Engineer: The target is a CheW-like domain-containing protein from Sulfobacillus.

Target sequence: MQVLTFSLEGSTFGLPTSVVGEVIRMPSLTGLPGAPMGLLGLMNLRGRMLPVVDPRFWLHIESENPLKHVVVVLGEGESMGLAVEQVDSIIETAVHEDVPDMVDERLKPLISGYFQTERGFVFVWHSHGPYFLWDLMHQAGEMLS

Starting binder: RLVTKKELFKVLERLKEKGYNVSLFNFDENAEEYEQVVEAKDEDGNDESLFVDDDGDKAVVLIKGEAVTVSLN

Backbone model:
Amino acid sequence: MQVLTFSLEGSTFGLPTSVVGEVIRMPSLTGLPGAPMGLLGLMNLRGRMLPVVDPRFWLHIESENPLKHVVVVLGEGESMGLAVEQVDSIIETAVHEDVPDMVDERLKPLISGYFQTERGFVFVWHSHGPYFLWDLMHQAGEMLS
Amino acid sequence: RLVTKKELFKVLERLKEKGYNVSLFNFDENAEEYEQVVEAKDEDGNDESLFVDDDGDKAVVLIKGEAVTVSLN
């Protein structure tokens, strides 16, 4: 499996390259009044307005580091931006398909497996993981408001 | 991590040999190192963003939704 790795604070995650359209530098975003936690705003990607999501709140990651990159995630008829602190590498590896016990139960549908590097573990997302996170974000926003 | 100017231009040369013709866009011609996210244009003038991950011997490049491996030797 070929995996794009990215960092959020002290943790490293991976996303299958099959759903990655491109990686861009964090662009200017248009804010949205009343946006749920984690929705940073909209970006204009070559004439298309796409939502950009910060996953850190939903991953229980507290960080003040700047989000330097956006991973454009491909979807059927729709795309979204996943904001990350740093995209790191593209790795061809076998992925252990069990979900570690330390992963929050609400987030188990997001994580498909993991692999180990010299620098630590990489937690790999399902191909549909970003859209699952998007749905979770909207459901939680309705409950908290 | 940063990509040297020499490595980046070798990557572009190798991509061309594989049929990926892109030209750098909005880059600092005087820099000796670049970020891994690279702005470019394809043959048709469409905006492209490349992500370059090199290890000195080869690079993996994310381009047009594909990950392409090229040799730097």

Analyst: All structures and binding effects discussed here are computed predictions, not experimental measurements.

Engineer: The first round changes the binder's glutamate 39 to arginine. The glutamate forms a salt bridge with target Arg25. What happens?

Analyst: Predicted binding is about the same, so the starting design stays. Arg39 makes no lasting target contact, while binder Ser49 gains a hydrogen bond to the backbone of target Val23. The bridge may be dispensable, or the new bond may compensate.

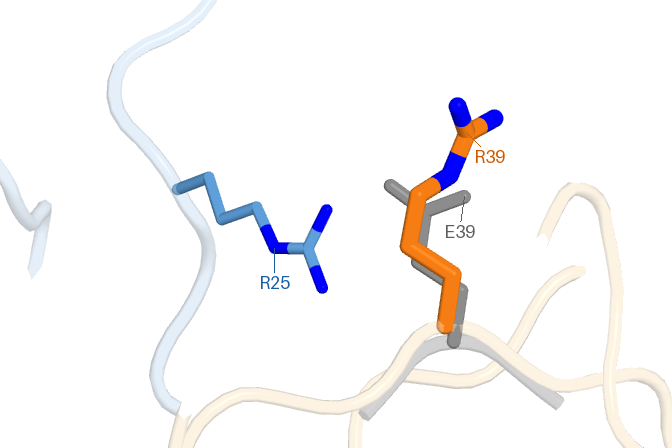
Glutamate 39 to arginine near target Arg25, with the old side chain gray, the new one orange and the target blue. Dashes in these pictures mark polar contacts in a single prediction; a bond that most other predictions lack is treated as absent in the text.

Engineer: Binder Glu35, in a loop, also pairs with target Arg25. What about glutamate 35 to methionine?

Analyst: That is predicted to diminish binding greatly, and the binder can no longer be placed reliably. Methionine removes a charge that complements the arginine, but the lost bridge may not be the explanation.

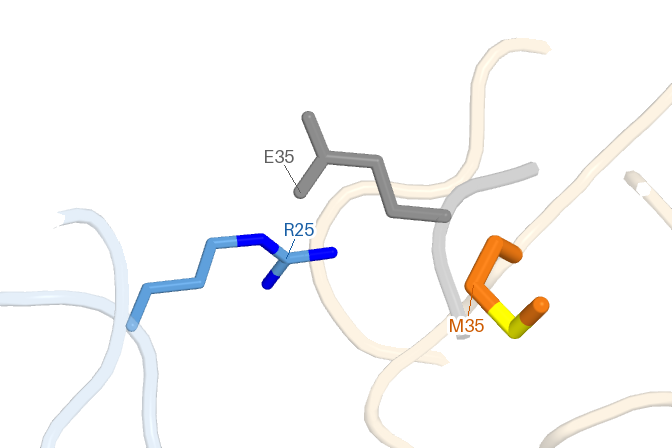
Glutamate 35 to methionine, overlaid on the earlier pose beside target Arg25.

Engineer: Next come leucine 62 to phenylalanine and alanine 67 to glutamate. The leucine rests against target Val20 and Glu22, and the alanine grazes target Gln2 and Ile90.

Analyst: This is a far poorer predicted binder, with no dependable bound arrangement. Either the larger ring or the added charge could be responsible.

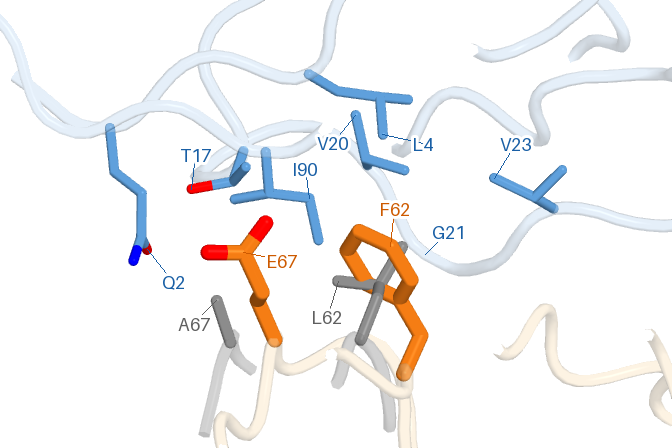
Leucine 62 to phenylalanine and alanine 67 to glutamate, overlaid on the earlier pose near target Gln2, Val20 and Ile90.

Engineer: How about arginine 1 to tyrosine with glutamate 39 to tryptophan? Binder Arg1 has no regular target contact, and Glu39 has its bridge to target Arg25.

Analyst: The pair is predicted to be very harmful. Tyr1 stays uninvolved, Trp39 only brushes target Ile24 and Arg25, and binder Asp47 loses contact with target Arg46. Losing this bridge is tolerated in the first round, so tryptophan's bulk is a suspect, though the tyrosine cannot be excluded.

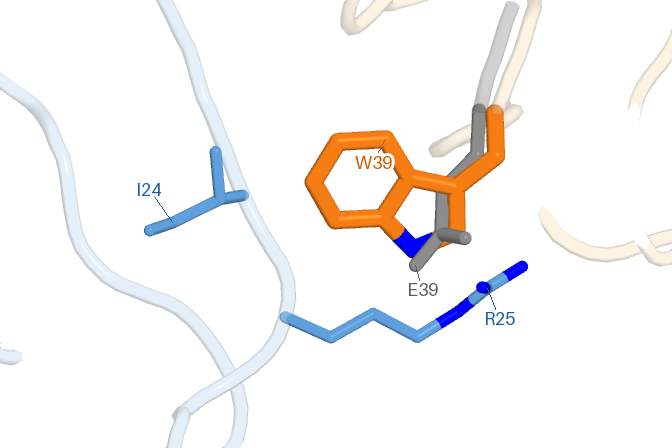
Glutamate 39 to tryptophan beside target Ile24 and Arg25.

Engineer: Val37, on the binder's first strand, nestles against target Val23, Ile24, Arg25 and His69, with a backbone hydrogen bond to Arg25. What does valine 37 to phenylalanine do?

Analyst: It is predicted to impair binding severely, leaving the binder's placement uncertain. The ring probably needs more room than this closely surrounded position offers.

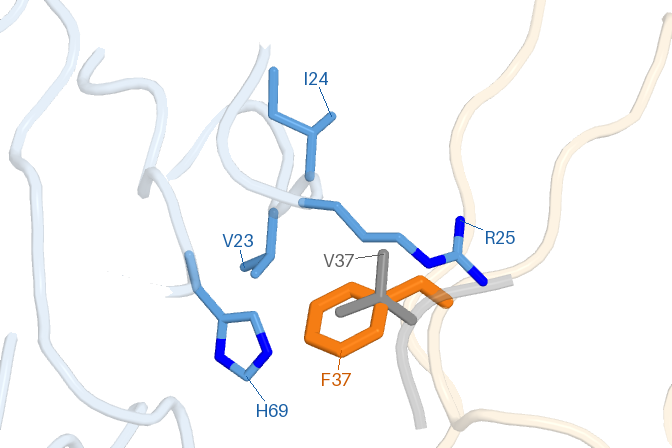
Valine 37 to phenylalanine among target Val23, Ile24, Arg25 and His69.

Engineer: And valine 60 to methionine, on the binder's third strand? The valine touches target Ile90.

Analyst: By the score, it is far inferior. Methionine still touches Ile90, so the contacts don't explain the drop. Valine's branched shape may support the strand better.

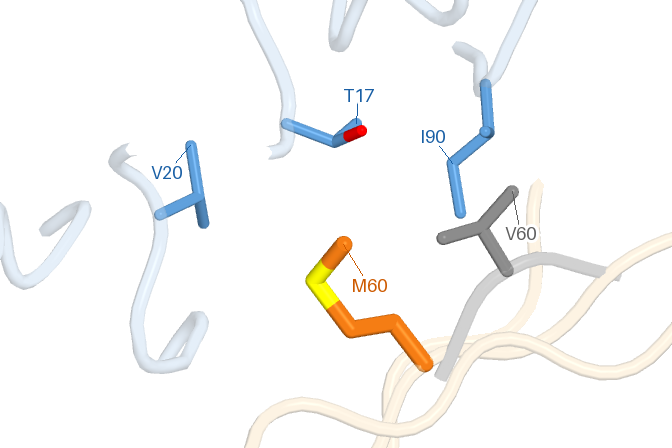
Valine 60 to methionine near target Thr17, Val20 and Ile90, with the old binder overlaid on the new pose.

Engineer: This round combines valine 37 to isoleucine with alanine 67 to valine. Binder Val37 lies along target Val23 to Arg25 and His69, while Ala67 just reaches target Gln2 and Ile90.

Analyst: Together they are predicted to diminish binding sharply, and no trustworthy complex emerges. Both add bulk, and this round alone cannot say which matters.

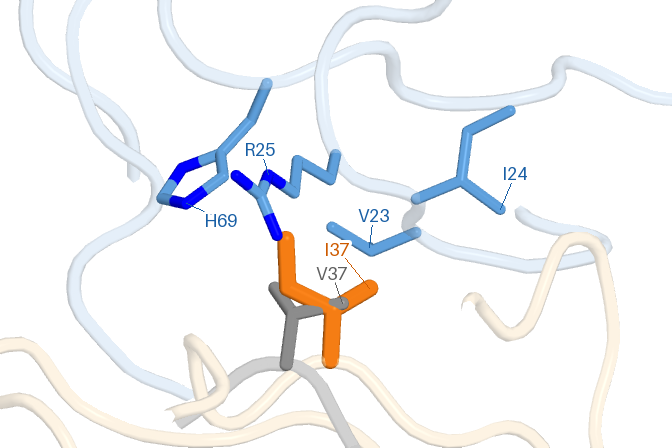
Valine 37 to isoleucine with target Val23, Ile24, Arg25 and His69.

Engineer: What about glutamate 35 to tryptophan plus phenylalanine 51 to serine? The glutamate pairs with target Arg25. The phenylalanine, on the binder's second strand, covers target Leu4, Val23 and Val87 through Ile90.

Analyst: The variant is a much poorer predicted binder and has no reliable placement. Small, polar serine probably leaves that largely hydrophobic patch uncovered, but position 35 is also sensitive on its own.

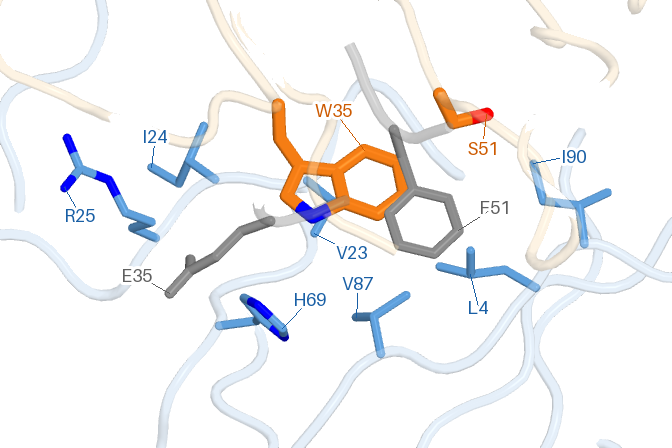
Phenylalanine 51 to serine and glutamate 35 to tryptophan near target Leu4, Val23, Arg25 and Ile90.

Engineer: On the binder's fourth strand, Ala67 only skims target Gln2 and Ile90. How does alanine 67 to leucine fare?

Analyst: It is predicted to be strongly harmful. The bound geometry becomes uncertain, perhaps because leucine extends too far for the space.

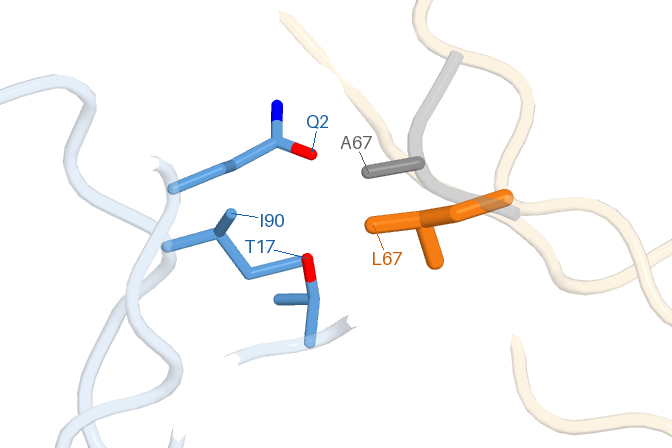
Alanine 67 to leucine, overlaid on the earlier pose near target Gln2, Thr17 and Ile90.

Engineer: Then phenylalanine 51 to tyrosine, where the ring covers target Leu4, Val23 and Val87 through Ile90?

Analyst: That is inferior by the score, though less drastically. Tyr51 keeps the hydrophobic contacts and hydrogen-bonds to the backbone of target Asp88, but stops packing against Asp88 and Ser89. Binder Leu62 trades target Glu22 for Ile90. The new bond may not repay the cost of accommodating a hydroxyl.

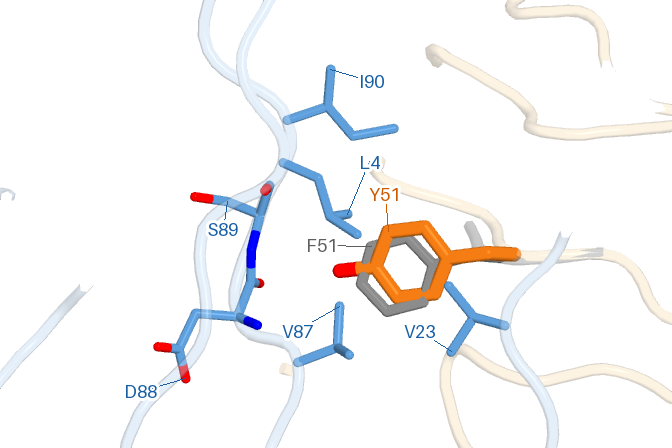
Phenylalanine 51 to tyrosine against target Leu4, Val23 and Val87 through Ile90.

Engineer: What about alanine 67 to valine alone, starting from that faint contact with target Gln2 and Ile90?

Analyst: It is predicted to improve binding and becomes the best design so far. Val67 packs against target Gln2 and Thr17, while binder Glu39 and Ser49 gain packing with target Arg25 and Ile24, respectively. A short, branched side chain seems to fill the gap and suit the strand. This also implicates Ile37 in the earlier pairing.

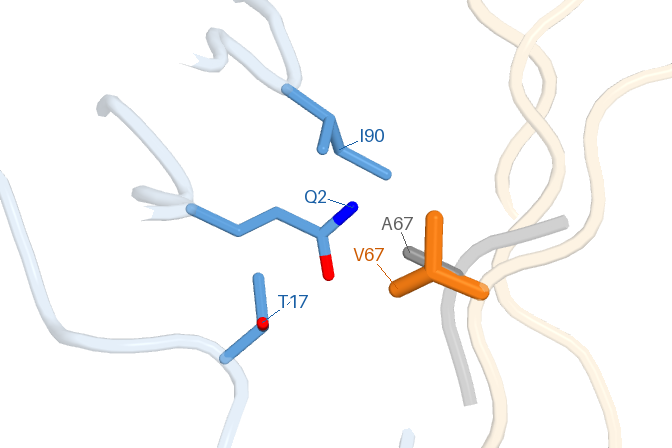
Alanine 67 to valine beside target Gln2, Thr17 and Ile90.

Engineer: With Val67 carried forward, the next mutations are glutamate 39 to methionine and phenylalanine 51 to methionine. The old residues contact target Arg25 and the patch around target Val87, respectively.

Analyst: They are predicted to impair binding greatly, with no convincing bound structure. Flexible methionine may be a poor substitute for the flat ring, although neither mutation is isolated.

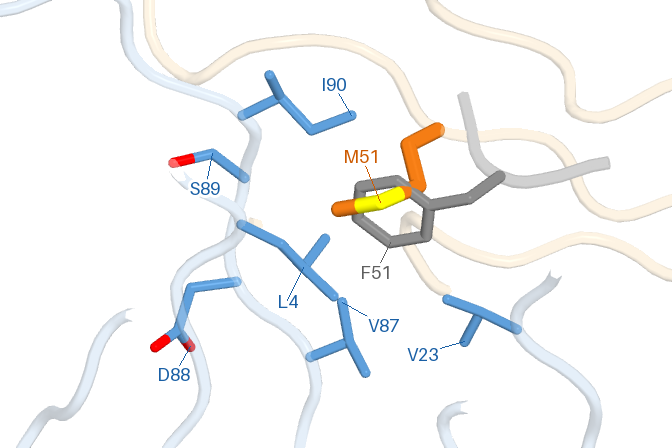
Phenylalanine 51 to methionine near target Leu4, Val23 and Val87 through Ile90.

Engineer: Glu48, on the binder's second strand, has no persistent target contact. What does glutamate 48 to isoleucine do?

Analyst: It gives a far poorer predicted binder than the best design so far. Isoleucine doesn't engage the target either, so the contacts offer no explanation.

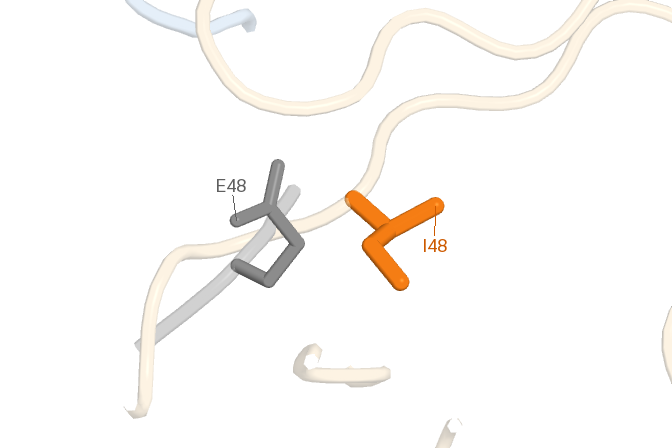
Glutamate 48 to isoleucine, with the old binder overlaid on the new pose and no target residue near enough to draw.

Engineer: And aspartate 55 to glutamine? That aspartate, on the same strand, also lacks a stable target partner.

Analyst: The mutation is predicted to be harmless, but brings no clear gain and is not kept. Gln55 hydrogen-bonds to the backbone of target Ile90, while binder Ser49 loses contact with target Ile24. The two effects may cancel.

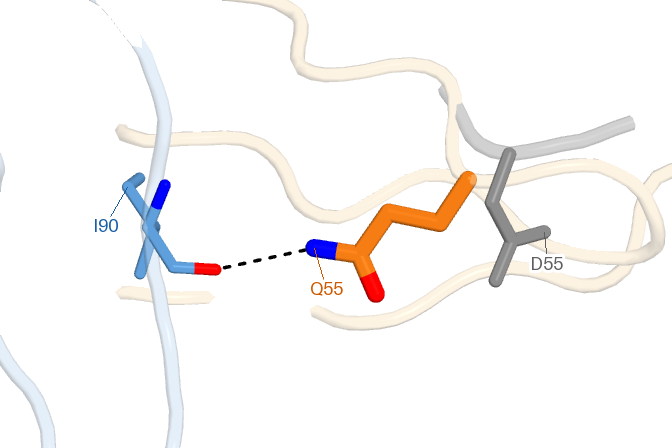
Aspartate 55 to glutamine beside target Ile90.

Engineer: Phe25 sits in a binder loop with no consistent target contact. How about phenylalanine 25 to isoleucine?

Analyst: This one is superior by the score and becomes the best design so far. Ile25 makes no lasting target contact either. Any benefit is presumably indirect, perhaps through the binder's own fold.

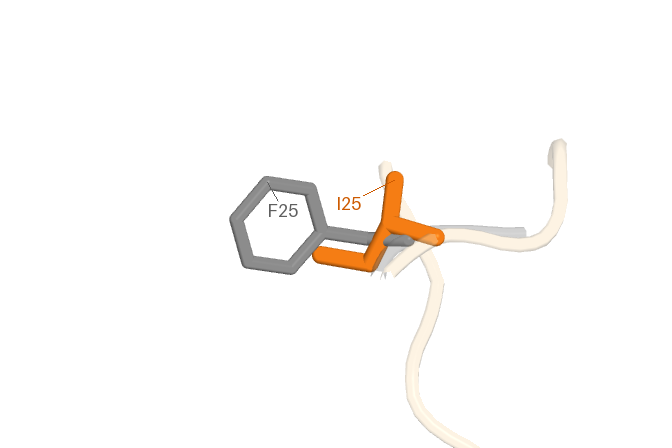
Phenylalanine 25 to isoleucine, with no target residue close enough to show.

Engineer: On top of Ile25 and Val67 come aspartate 54 to isoleucine and aspartate 55 to glutamine. Neither aspartate holds on to the target.

Analyst: The pair is predicted to boost binding, and both are carried forward. Gln55 again bonds to the backbone of target Ile90, binder Val67 now reaches Ile90 too, and Ile54 has no regular target partner. Glutamine alone is neutral in the earlier design, so the gain may come from strand-favoring isoleucine or from the combination.

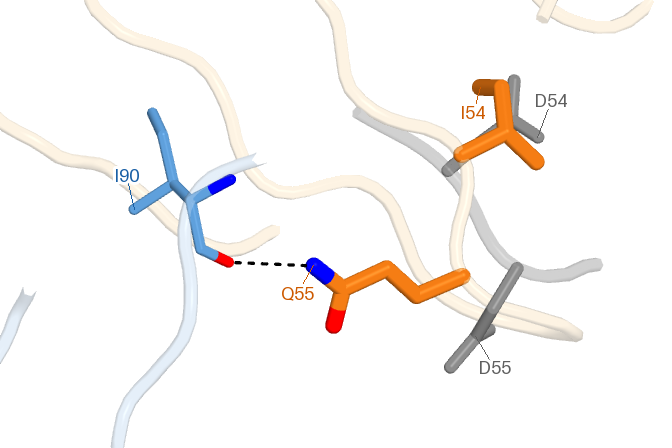
Aspartate 54 to isoleucine and aspartate 55 to glutamine near target Ile90.

Engineer: What about phenylalanine 9 to tyrosine with glutamine 36 to proline? Phe9, in the binder's helix, has no stable target contact. Gln36, in a loop, hydrogen-bonds to the backbone of target Asp88.

Analyst: Predicted binding is essentially unchanged, and neither is kept. Neither new residue engages the target, and binder Glu35 loses its bridge to target Arg25. Both polar links therefore look dispensable here, so the earlier drop with methionine 35 may have another cause.

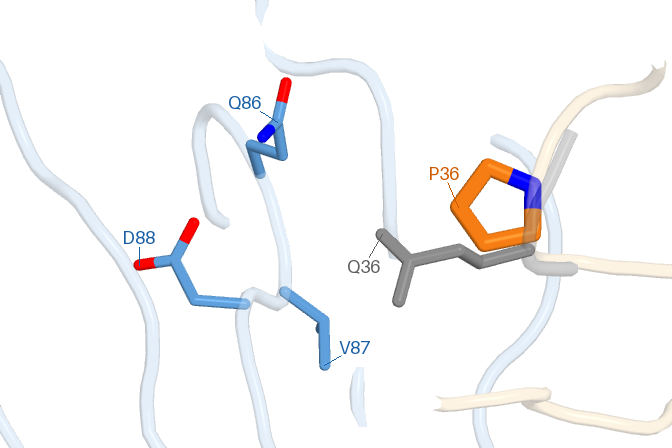
Glutamine 36 to proline near target Gln86, Val87 and Asp88.

Engineer: Binder Val67 now lies against target Gln2, Thr17 and Ile90. How does valine 67 to threonine compare?

Analyst: It is about level by the score, so valine stays. Thr67 touches Gln2 and Ile90 and hydrogen-bonds to Gln2, but loses Thr17. Threonine shares valine's branched shape, suggesting that shape matters more than polarity here.

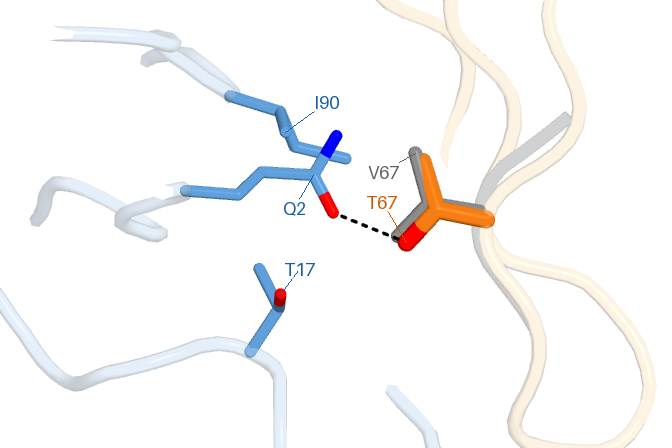
Valine 67 to threonine beside target Gln2, Thr17 and Ile90.

Engineer: Which design is best overall?

Analyst: The one combining phenylalanine 25 to isoleucine, aspartate 54 to isoleucine, aspartate 55 to glutamine and alanine 67 to valine. It is a far better predicted binder than the start, with a confidently modelled interface.

Its sequence: RLVTKKELFKVLERLKEKGYNVSLINFDENAEEYEQVVEAKDEDGNDESLFVDIQGDKAVVLIKGEVVTVSLN

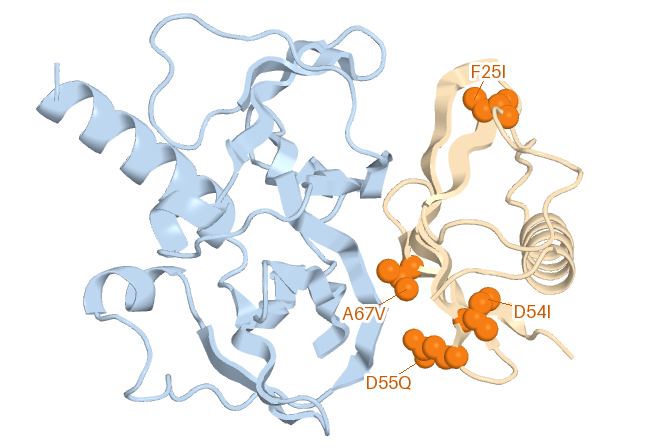
The final complex, with the target pale blue, the binder pale orange and the changed side chains as orange spheres.

Engineer: So what does this target want from a binder?

Analyst: The predictions favor closely fitted strands over the target's Gly21 to Arg25 and Val87 to Ile90 stretches. On the binder, that means phenylalanine at 51 over the hydrophobic patch, compact valines at 37 and 60, and valine or threonine at 67. Binder Asp53, Gln55 and Gly65 add hydrogen bonds to the target's backbone, and Leu62 rests against target Glu22. Binder Glu35 and Glu39 pair with target Arg25, though neither bridge looks essential by itself.

Away from the contacts, the predictions favor binder Ile25, Glu48, and Ile54 alongside Gln55. They disfavor extra bulk at 37, methionine at 35 or 60, leucine at 67, and even an added hydroxyl on the ring at 51.